# Walking through a minibinder interface with a MarR-type protein

The starting design is a 70-residue minibinder that lies across helices and loops of an HTH marR-type domain-containing protein from the Terrabacteria group.

Target: MTADHDDTIETLLVAVNRLIRRAAQASGNATSSAVWRTLGILDADGTMRIGELATASRVSQPTITKLVAGMIADGLVDRAADPDDSRVGLIAITDAGHDAIAAWRATLAREVGPLFDDLDASEWDTLHAAATLIATRVGTSTTSQPVGTTSTAPQRVGTTSTTPQRVGTTSTTPQRVGSETPA

Starting binder: PNYFDEDFESLLDAAFPRMLEEFNRRADDDGGGDYDDFEREFVDYVRRNFPDRSRHASDQDIKAFSFYPV

Structure prediction before any mutation:
């Protein structure tokens, strides 16, 4: 039933939003959520221009510029020159930045774990299947392939946040070198 | 940590993106844009408009509404 599917999707969106918020609250995190969001975007989508990062982060370019300066000072990201235009600055996540976002995600998972302590194996199987299905649909790889979908939206107009590139997704096999996105 | 009830969270989930968009417009127009200022503005909004429901929440509990890490 289409109405039942719409209700299910709405419930899922609300519940996941609350789950993430609860984890953050329980963690006692003092780091700005904008720092974690920026690291997550760079970890998932790779090195990008400051304007693209602003769009993906849904903040103004002056805002992201100040944020990035602090993140550079903390060693989480670095500037790089665009090889096609040396006047264009790119922002790249560092190894320390990768470690920080990975540790933060592990913290979030640990903080909400107790909500699920009473689930049986069948319920965990259901949860695992749902998580896998969603990850596949939104282009989040659990392991191997965050590849050609770069940003998760289907458009590529510069003004739209997180819009996907129109890349065809398929990597030419030899091209895949040098980028294993962890998961 | 102070968790909010579902109805209150829904109210704040509606307000947060609207306030962020307004902040972004001001930041573009004025050249400002310190995200910490936005977060403070959101905390102030919550405390002014929902004093009883936010009374026991820390500023960090309220700031968690800006959090969606990935």
């Amino acid at each position: 039933m289409t109405a039942d599917h719409d209700d299910t999707i709405e419930t899922l969106l609300v519940a996941v939003n609350r789950l993430i918020r609860r984890a953050a609250q329980a963690s006692g995190n003092a780091t700005s959520s904008a720092v974690w969001r920026t690291l997550g975007i760079l970890d998932a989508d790779g090195t990008m221009r400051i304007g693209e990062l602003a769009t993906a982060s849904r903040v103004s370019q002056p805002t992201i510029t100040k944020l990035v300066a602090g993140m550079i000072a903390d060693g989480l990201v670095d500037r790089a020159a665009d090889p096609d235009d040396s006047r264009v600055g790119l922002i790249a996540i560092t190894d320390a930045g990768h470690d920080a976002i990975a540790a933060w995600r592990a913290t979030l998972a640990r903080e909400v774990g107790p909500l699920f302590d009473d689930l049986d194996a069948s319920e965990w199987d259901t949860l695992h299947a749902a998580a896998t299905l969603i990850a596949t649909r939104v282009g989040t790889s659990t392991t191997s392939q965050p590849v050609g979908t770069t940003s998760t939206a289907p458009q590529r107009v510069g003004t739209t946040s997180t819009t996907p590139q129109r890349v065809g997704t398929t990597s030419t096999t030899p091209q895949r070198v040098g980028s294993e996105t962890p998961a | 940590p102070n968790y909010f009830d579902e109805d209150f969270e829904s109210l704040l989930d509606a307000a947060f993106p609207r306030m962020l968009e307004e902040f972004n417009r001001r930041a573009d127009d004025d050249g400002g844009g310190d995200y910490d200022d936005f977060e403070r503005e959101f905390v102030d909004y919550v405390r002014r408009n929902f004093p009883d429901r936010s009374r026991h929440a820390s500023d960090q509990d309220i700031k968690a509404f800006s959090f969606y890490p990935v």

On the binder's first helix, E6, E9 and D13 form salt bridges with the target's R18/R21 pair. Binder N24 and Y35 meet the target loop around V59, while binder F67 nestles against target W36 and W104. Every structure here, like every gain, loss or tie, is a computational estimate and not a measurement.

## Round 1: F67V

Binder F67, in the C-terminal loop, rests on target A24, S33, W36 and W104. With valine there, predicted binding is worse, so the starting design remains the current lead. The variant has no reliable placement, perhaps because valine is too short to reach across this largely hydrophobic patch.

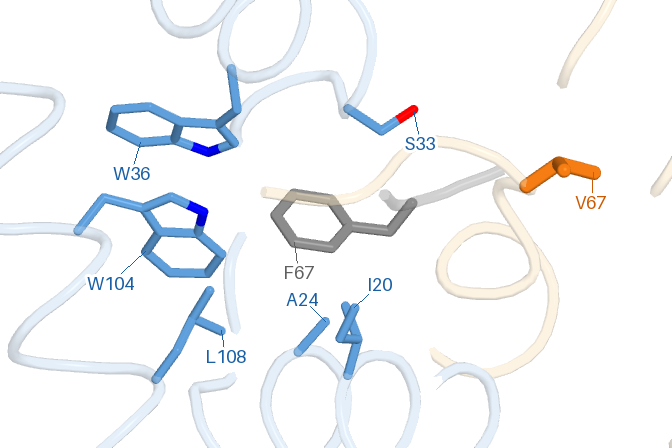
F67V overlaid on the earlier pose near target A24, S33, W36 and W104, with the old side chain gray, the new orange and target residues blue. Each close-up shows one of several predicted models, with close polar atoms joined by dashes; the text follows the consensus of the predictions, so the two can differ.

## Round 2: G32H and P69Q

Both swaps lie in binder loops, where G32 grazes target P62 and K66, and P69 contacts target I20. In the model, this form performs far better and becomes the current lead.

H32 only brushes target P62, Q69 lies against target R37, and binder D34 gains contact with target K66. Removing proline may free the tail to settle differently, but neither swap can be credited alone.

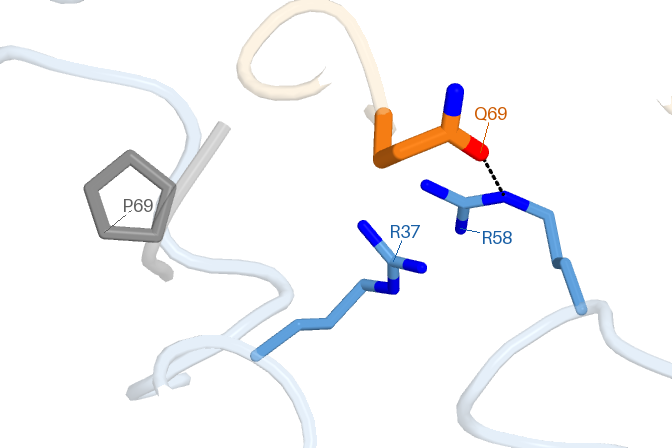
P69Q beside target R37 and R58, with the old binder overlaid on the new pose.

## Round 3: F65V

F65, in the binder's fourth helix, leans on target R21. Predicted recognition of the target improves, and F65V joins the current lead.

The binder shifts, and V65 hydrogen-bonds to target R21 through its backbone. Binder N2 gains a backbone hydrogen bond to target Q25, binder D61 and S66 rearrange their hydrogen bonds, and binder E6 loses its salt bridge. A smaller side chain plausibly lets the backbone approach the arginine.

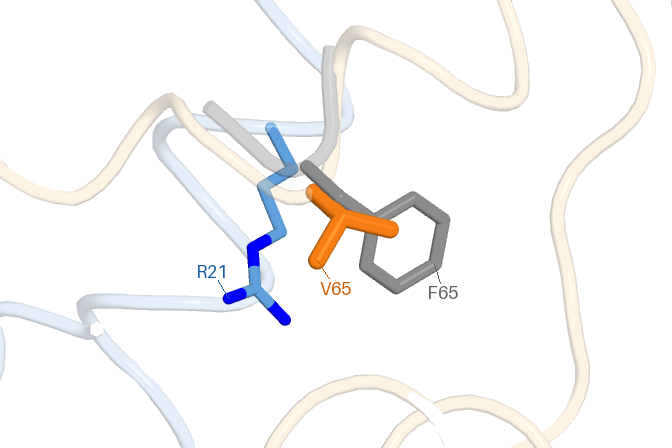
F65V next to target R21.

## Round 4: E6M and N24D

On the binder's first helix, E6 now skims target V14 and R18. Binder N24 hydrogen-bonds to the backbone of target R58 and S60 and sits against V59 and S60. The predicted verdict is severe impairment, and both swaps are dropped.

No dependable pose emerges. Aspartate lacks asparagine's side-chain hydrogen-bond donor, which could undo the backbone pairing, though E6M may contribute.

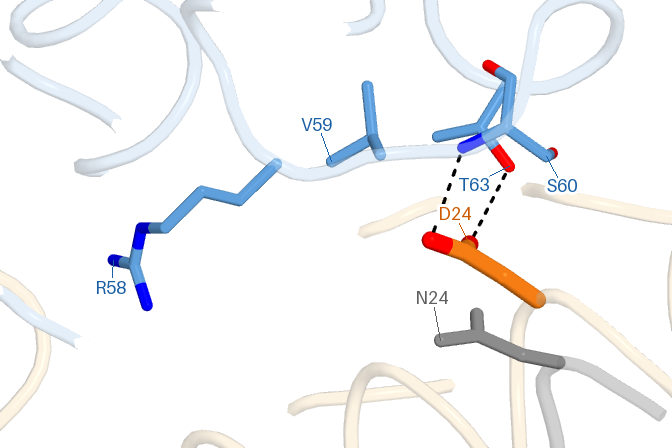
N24D with target R58, V59, S60 and T63.

## Round 5: L20E and Y35D

Binder L20, in the first helix, lightly touches target R58, while binder Y35, in the second, covers target A34 and V59. Benchmarked against the current lead, the variant ranks far lower for predicted binding and is discarded.

Its placement is uncertain. Burying a carboxylate against alanine and valine would probably be costly, although the two swaps' effects are entangled.

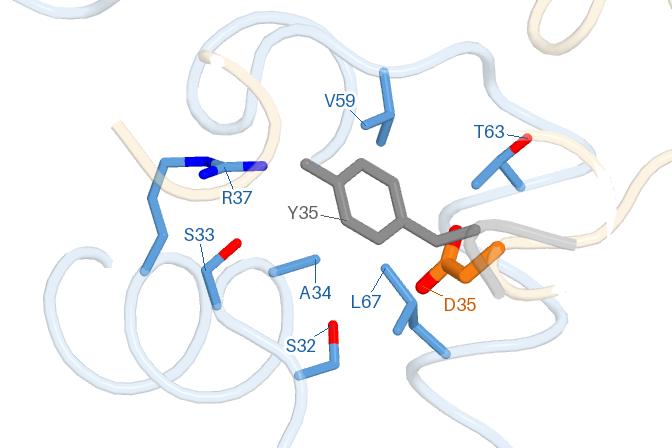
Y35D overlaid on the earlier pose near target A34, V59 and T63.

## Round 6: E9W and N24L

Binder E9 pairs with target R18 and R21, and binder N24 holds the target's R58–S60 loop. This form is expected to grip far less tightly, so the current lead stays.

The model cannot place it confidently. Both swaps replace a matched polar group with a hydrophobic one, and either might explain the loss.

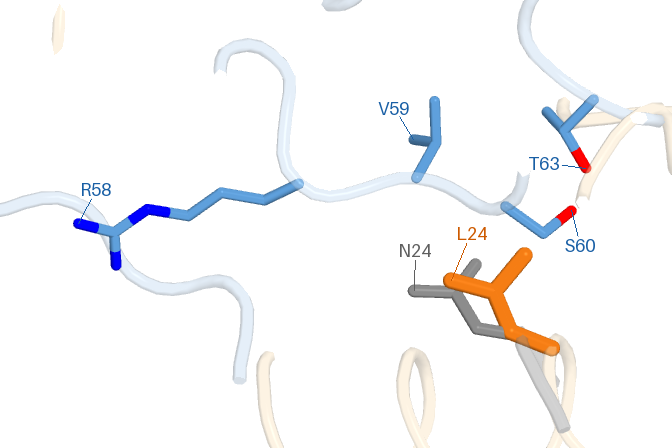
N24L overlaid on the earlier pose beside target R58, V59 and S60.

## Round 7: E6K and F67M

Binder E6 hardly reaches target V14 and R18. Binder F67 occupies the tryptophan patch, its backbone bonded to target R21. Computed binding comes out about equal, and neither swap is kept.

K6 contacts target R18, M67 touches target R21, A24, S33 and W104, and binder Q60 picks up target A30. Long, flexible methionine seems to reach where valine could not.

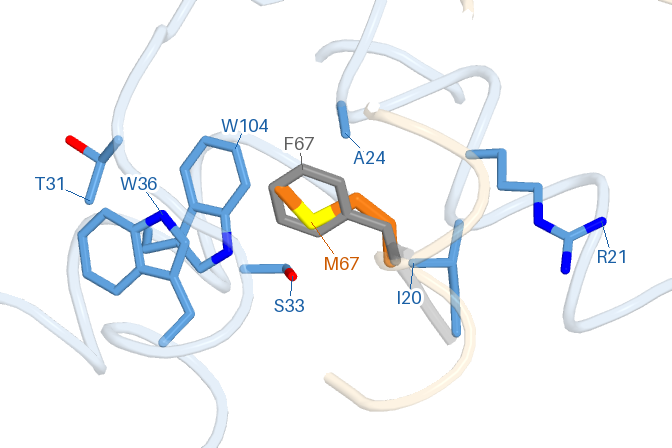
F67M among target R21, A24, S33, W36 and W104.

## Round 8: D13N and D34E

Binder D13 forms a salt bridge with target R21, and binder loop residue D34 rests on target K66. The modelled variant performs far worse than the current lead and is set aside.

N13 has no lasting contact, and in the shifted pose binder V65 also loses its bond to target R21. E34 gains a salt bridge to target K66, and the binder's tail adds contacts, but these apparently cannot compensate for loosening the hold on R21.

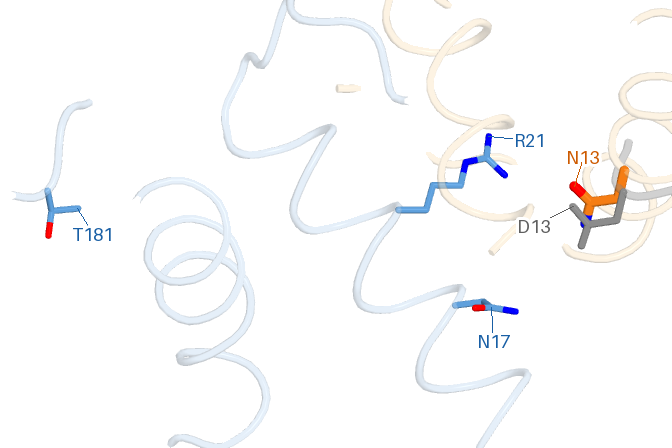
D13N with target N17 and R21.

## Round 9: V65I

Binder V65 meets target R21 through a backbone hydrogen bond. With isoleucine, predicted recognition is about equal to the current lead's, so valine stays. I65 preserves the bond and adds packing against that arginine, suggesting that either branched aliphatic residue fits.

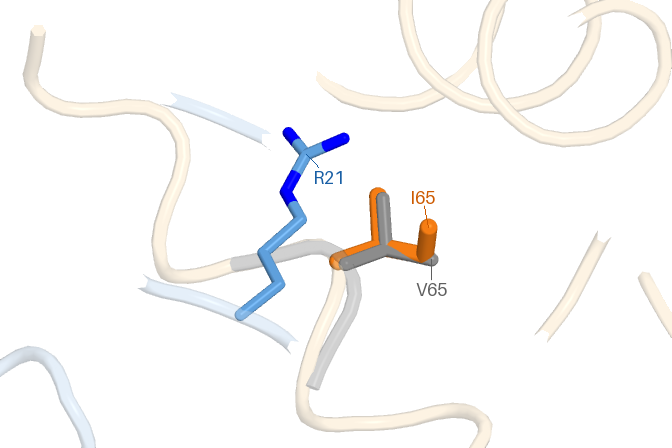
V65I beside target R21.

## Round 10: G33Y and A64E

Binder loop residue G33 passes close to target P62, T63 and K66, while A64, in the binder's fourth helix, abuts target Q25. The computed verdict is a large impairment, leaving the current lead unchanged.

No trustworthy pose is found. Both swaps enlarge tiny residues, so crowding is plausible, as is lost loop flexibility.

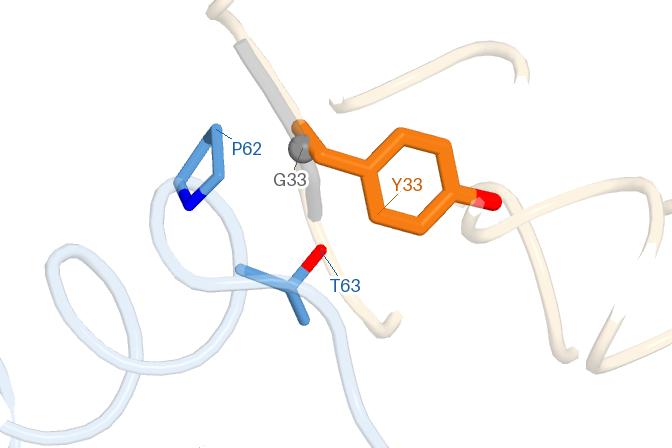
G33Y overlaid on the earlier pose near target P62 and T63.

## Round 11: N2Q and E9D

Near the binder's N terminus, the N2 backbone bonds to target Q25, while binder E9 bridges target R18 and R21. The variant ranks far below the current lead for predicted binding and is dropped.

The pose moves, and the binder's first three residues lose their contacts with target R22 and Q25, despite new ones from binder Q60 and D61. D9 reaches only target R21. Aspartate may be too short to span both arginines, though N2Q could share the blame.

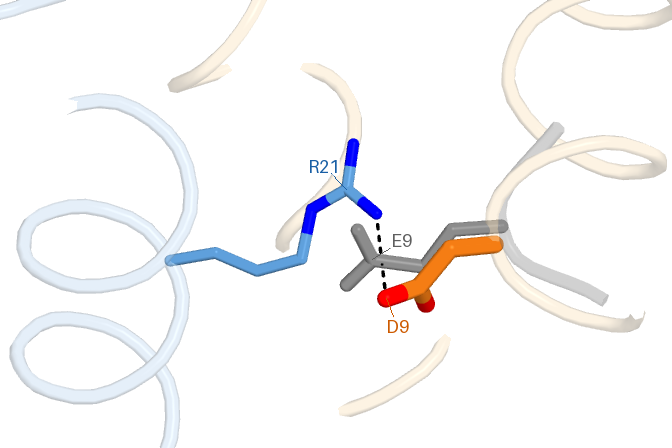
E9D beside target R21, with the old binder overlaid on the new pose.

## Round 12: F16M and R18S

Neither F16 nor the binder's own R18, both in its first helix, touches the target consistently. This form is predicted to grip about as tightly as the current lead, which stays. The pose shifts, but neither replacement makes a stable contact, which probably explains the tie.

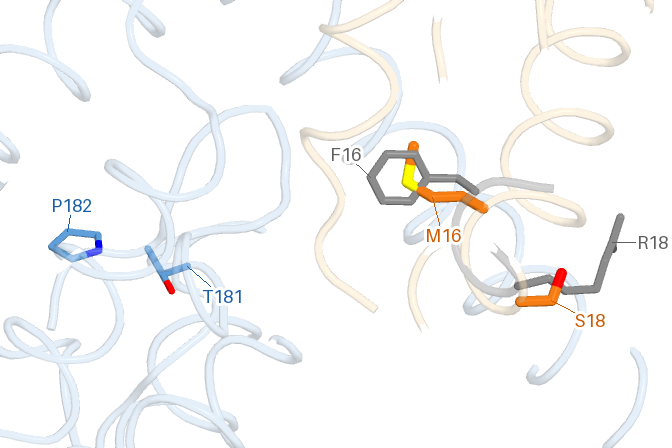
F16M and R18S with target T181 and P182.

## Round 13: N24Q and D34E

Binder N24 bonds to the backbone of target R58 and S60, and binder D34 touches target K66. Predicted binding is far worse, and the pair is discarded.

The variant finds no convincing pose. Glutamine keeps the amide but may hold it too far out. D34E also appears in round 8's loss, however, so it remains a suspect.

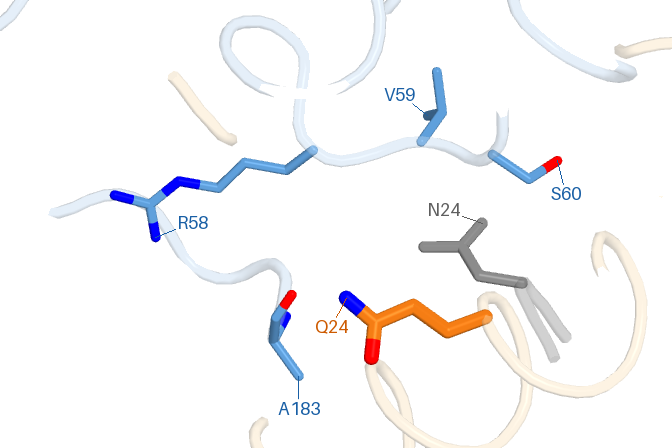
N24Q overlaid on the earlier pose near target R58, V59 and S60.

## Round 14: Y35Q

Binder Y35 lies against target A34 and V59. The glutamine form performs far worse in the model, and the current lead stands. Its position is unresolved, but this single swap isolates the tyrosine's importance: the ring likely supplies nonpolar surface that neither glutamine nor aspartate can.

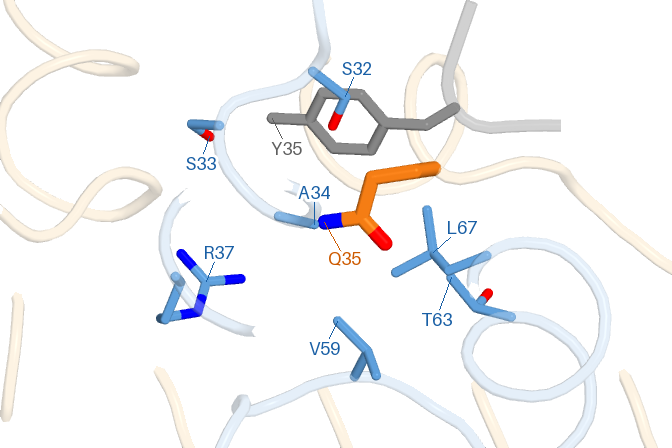
Y35Q among target A34, R37, V59 and T63.

## Round 15: D28W

D28, late in the binder's first helix, just skirts target S60, Q61 and P62. Predicted recognition is much poorer with tryptophan, so aspartate stays.

W28 contacts target P62 and P174, but the binder moves, losing its P1 and D61 contacts with target Q25 and its E9 packing against target R18. The bulky ring may lever it out of position.

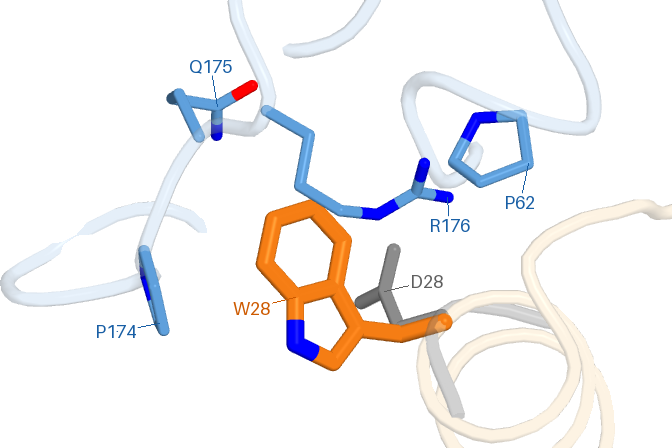
D28W near target P62 and P174, with the old binder overlaid on the new pose.

## Round 16: P17V and S66N

Binder P17, in the first helix, has no regular target partner, while binder S66, in the fourth, hydrogen-bonds to target S33. The predicted verdict is essentially no change, and neither swap is kept.

V17 also lacks a partner, N66 merely grazes target R21, and binder E9 adds packing against that arginine. The serine's bond appears dispensable, at least in this pairing.

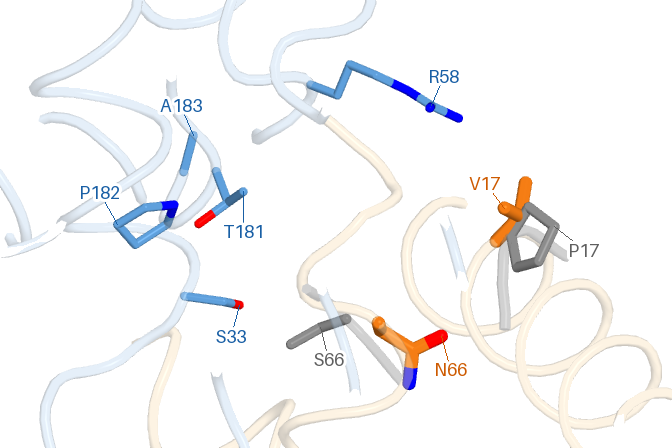
S66N and P17V with target S33, R58 and P182.

## The final design and what the target wants

The best design is the lead from round 3, carrying G32H, F65V and P69Q. Its predicted binding is far better than the start's, and its interface is confidently modelled.

Final binder: PNYFDEDFESLLDAAFPRMLEEFNRRADDDGHGDYDDFEREFVDYVRRNFPDRSRHASDQDIKAVSFYQV

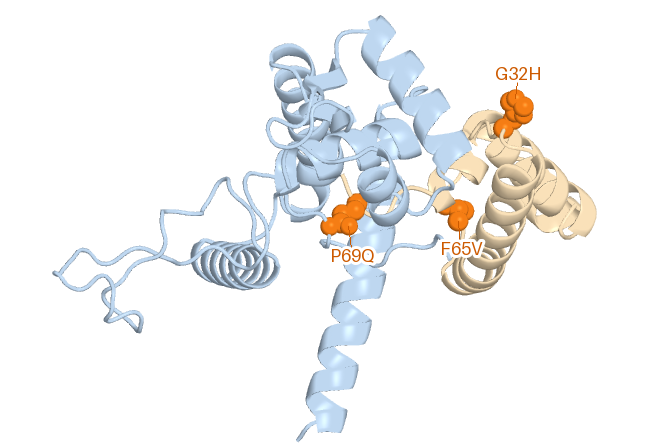
The final complex, with the target pale blue, the binder pale orange and side chains that differ from the start as orange spheres.

The predictions favor acidic binder residues facing target R18 and R21, with glutamate at 9 and aspartate at 13, and asparagine at 24 against the target's R58–S60 backbone, although this evidence comes from paired swaps. Single swaps support tyrosine at binder position 35 against target A34 and V59, and valine or isoleucine over phenylalanine at 65. Target W36 and W104 appear to want a large hydrophobic residue at binder position 67: phenylalanine, or methionine as tested alongside E6K. Binder H32 and Q69 are favored as a pair.

The predictions argue against shortening or neutralizing those acids, replacing the tyrosine ring with a smaller polar group, or adding bulk at binder position 28, and possibly at 33 or 64. A new local contact can come with weaker predicted binding when established contacts are lost elsewhere.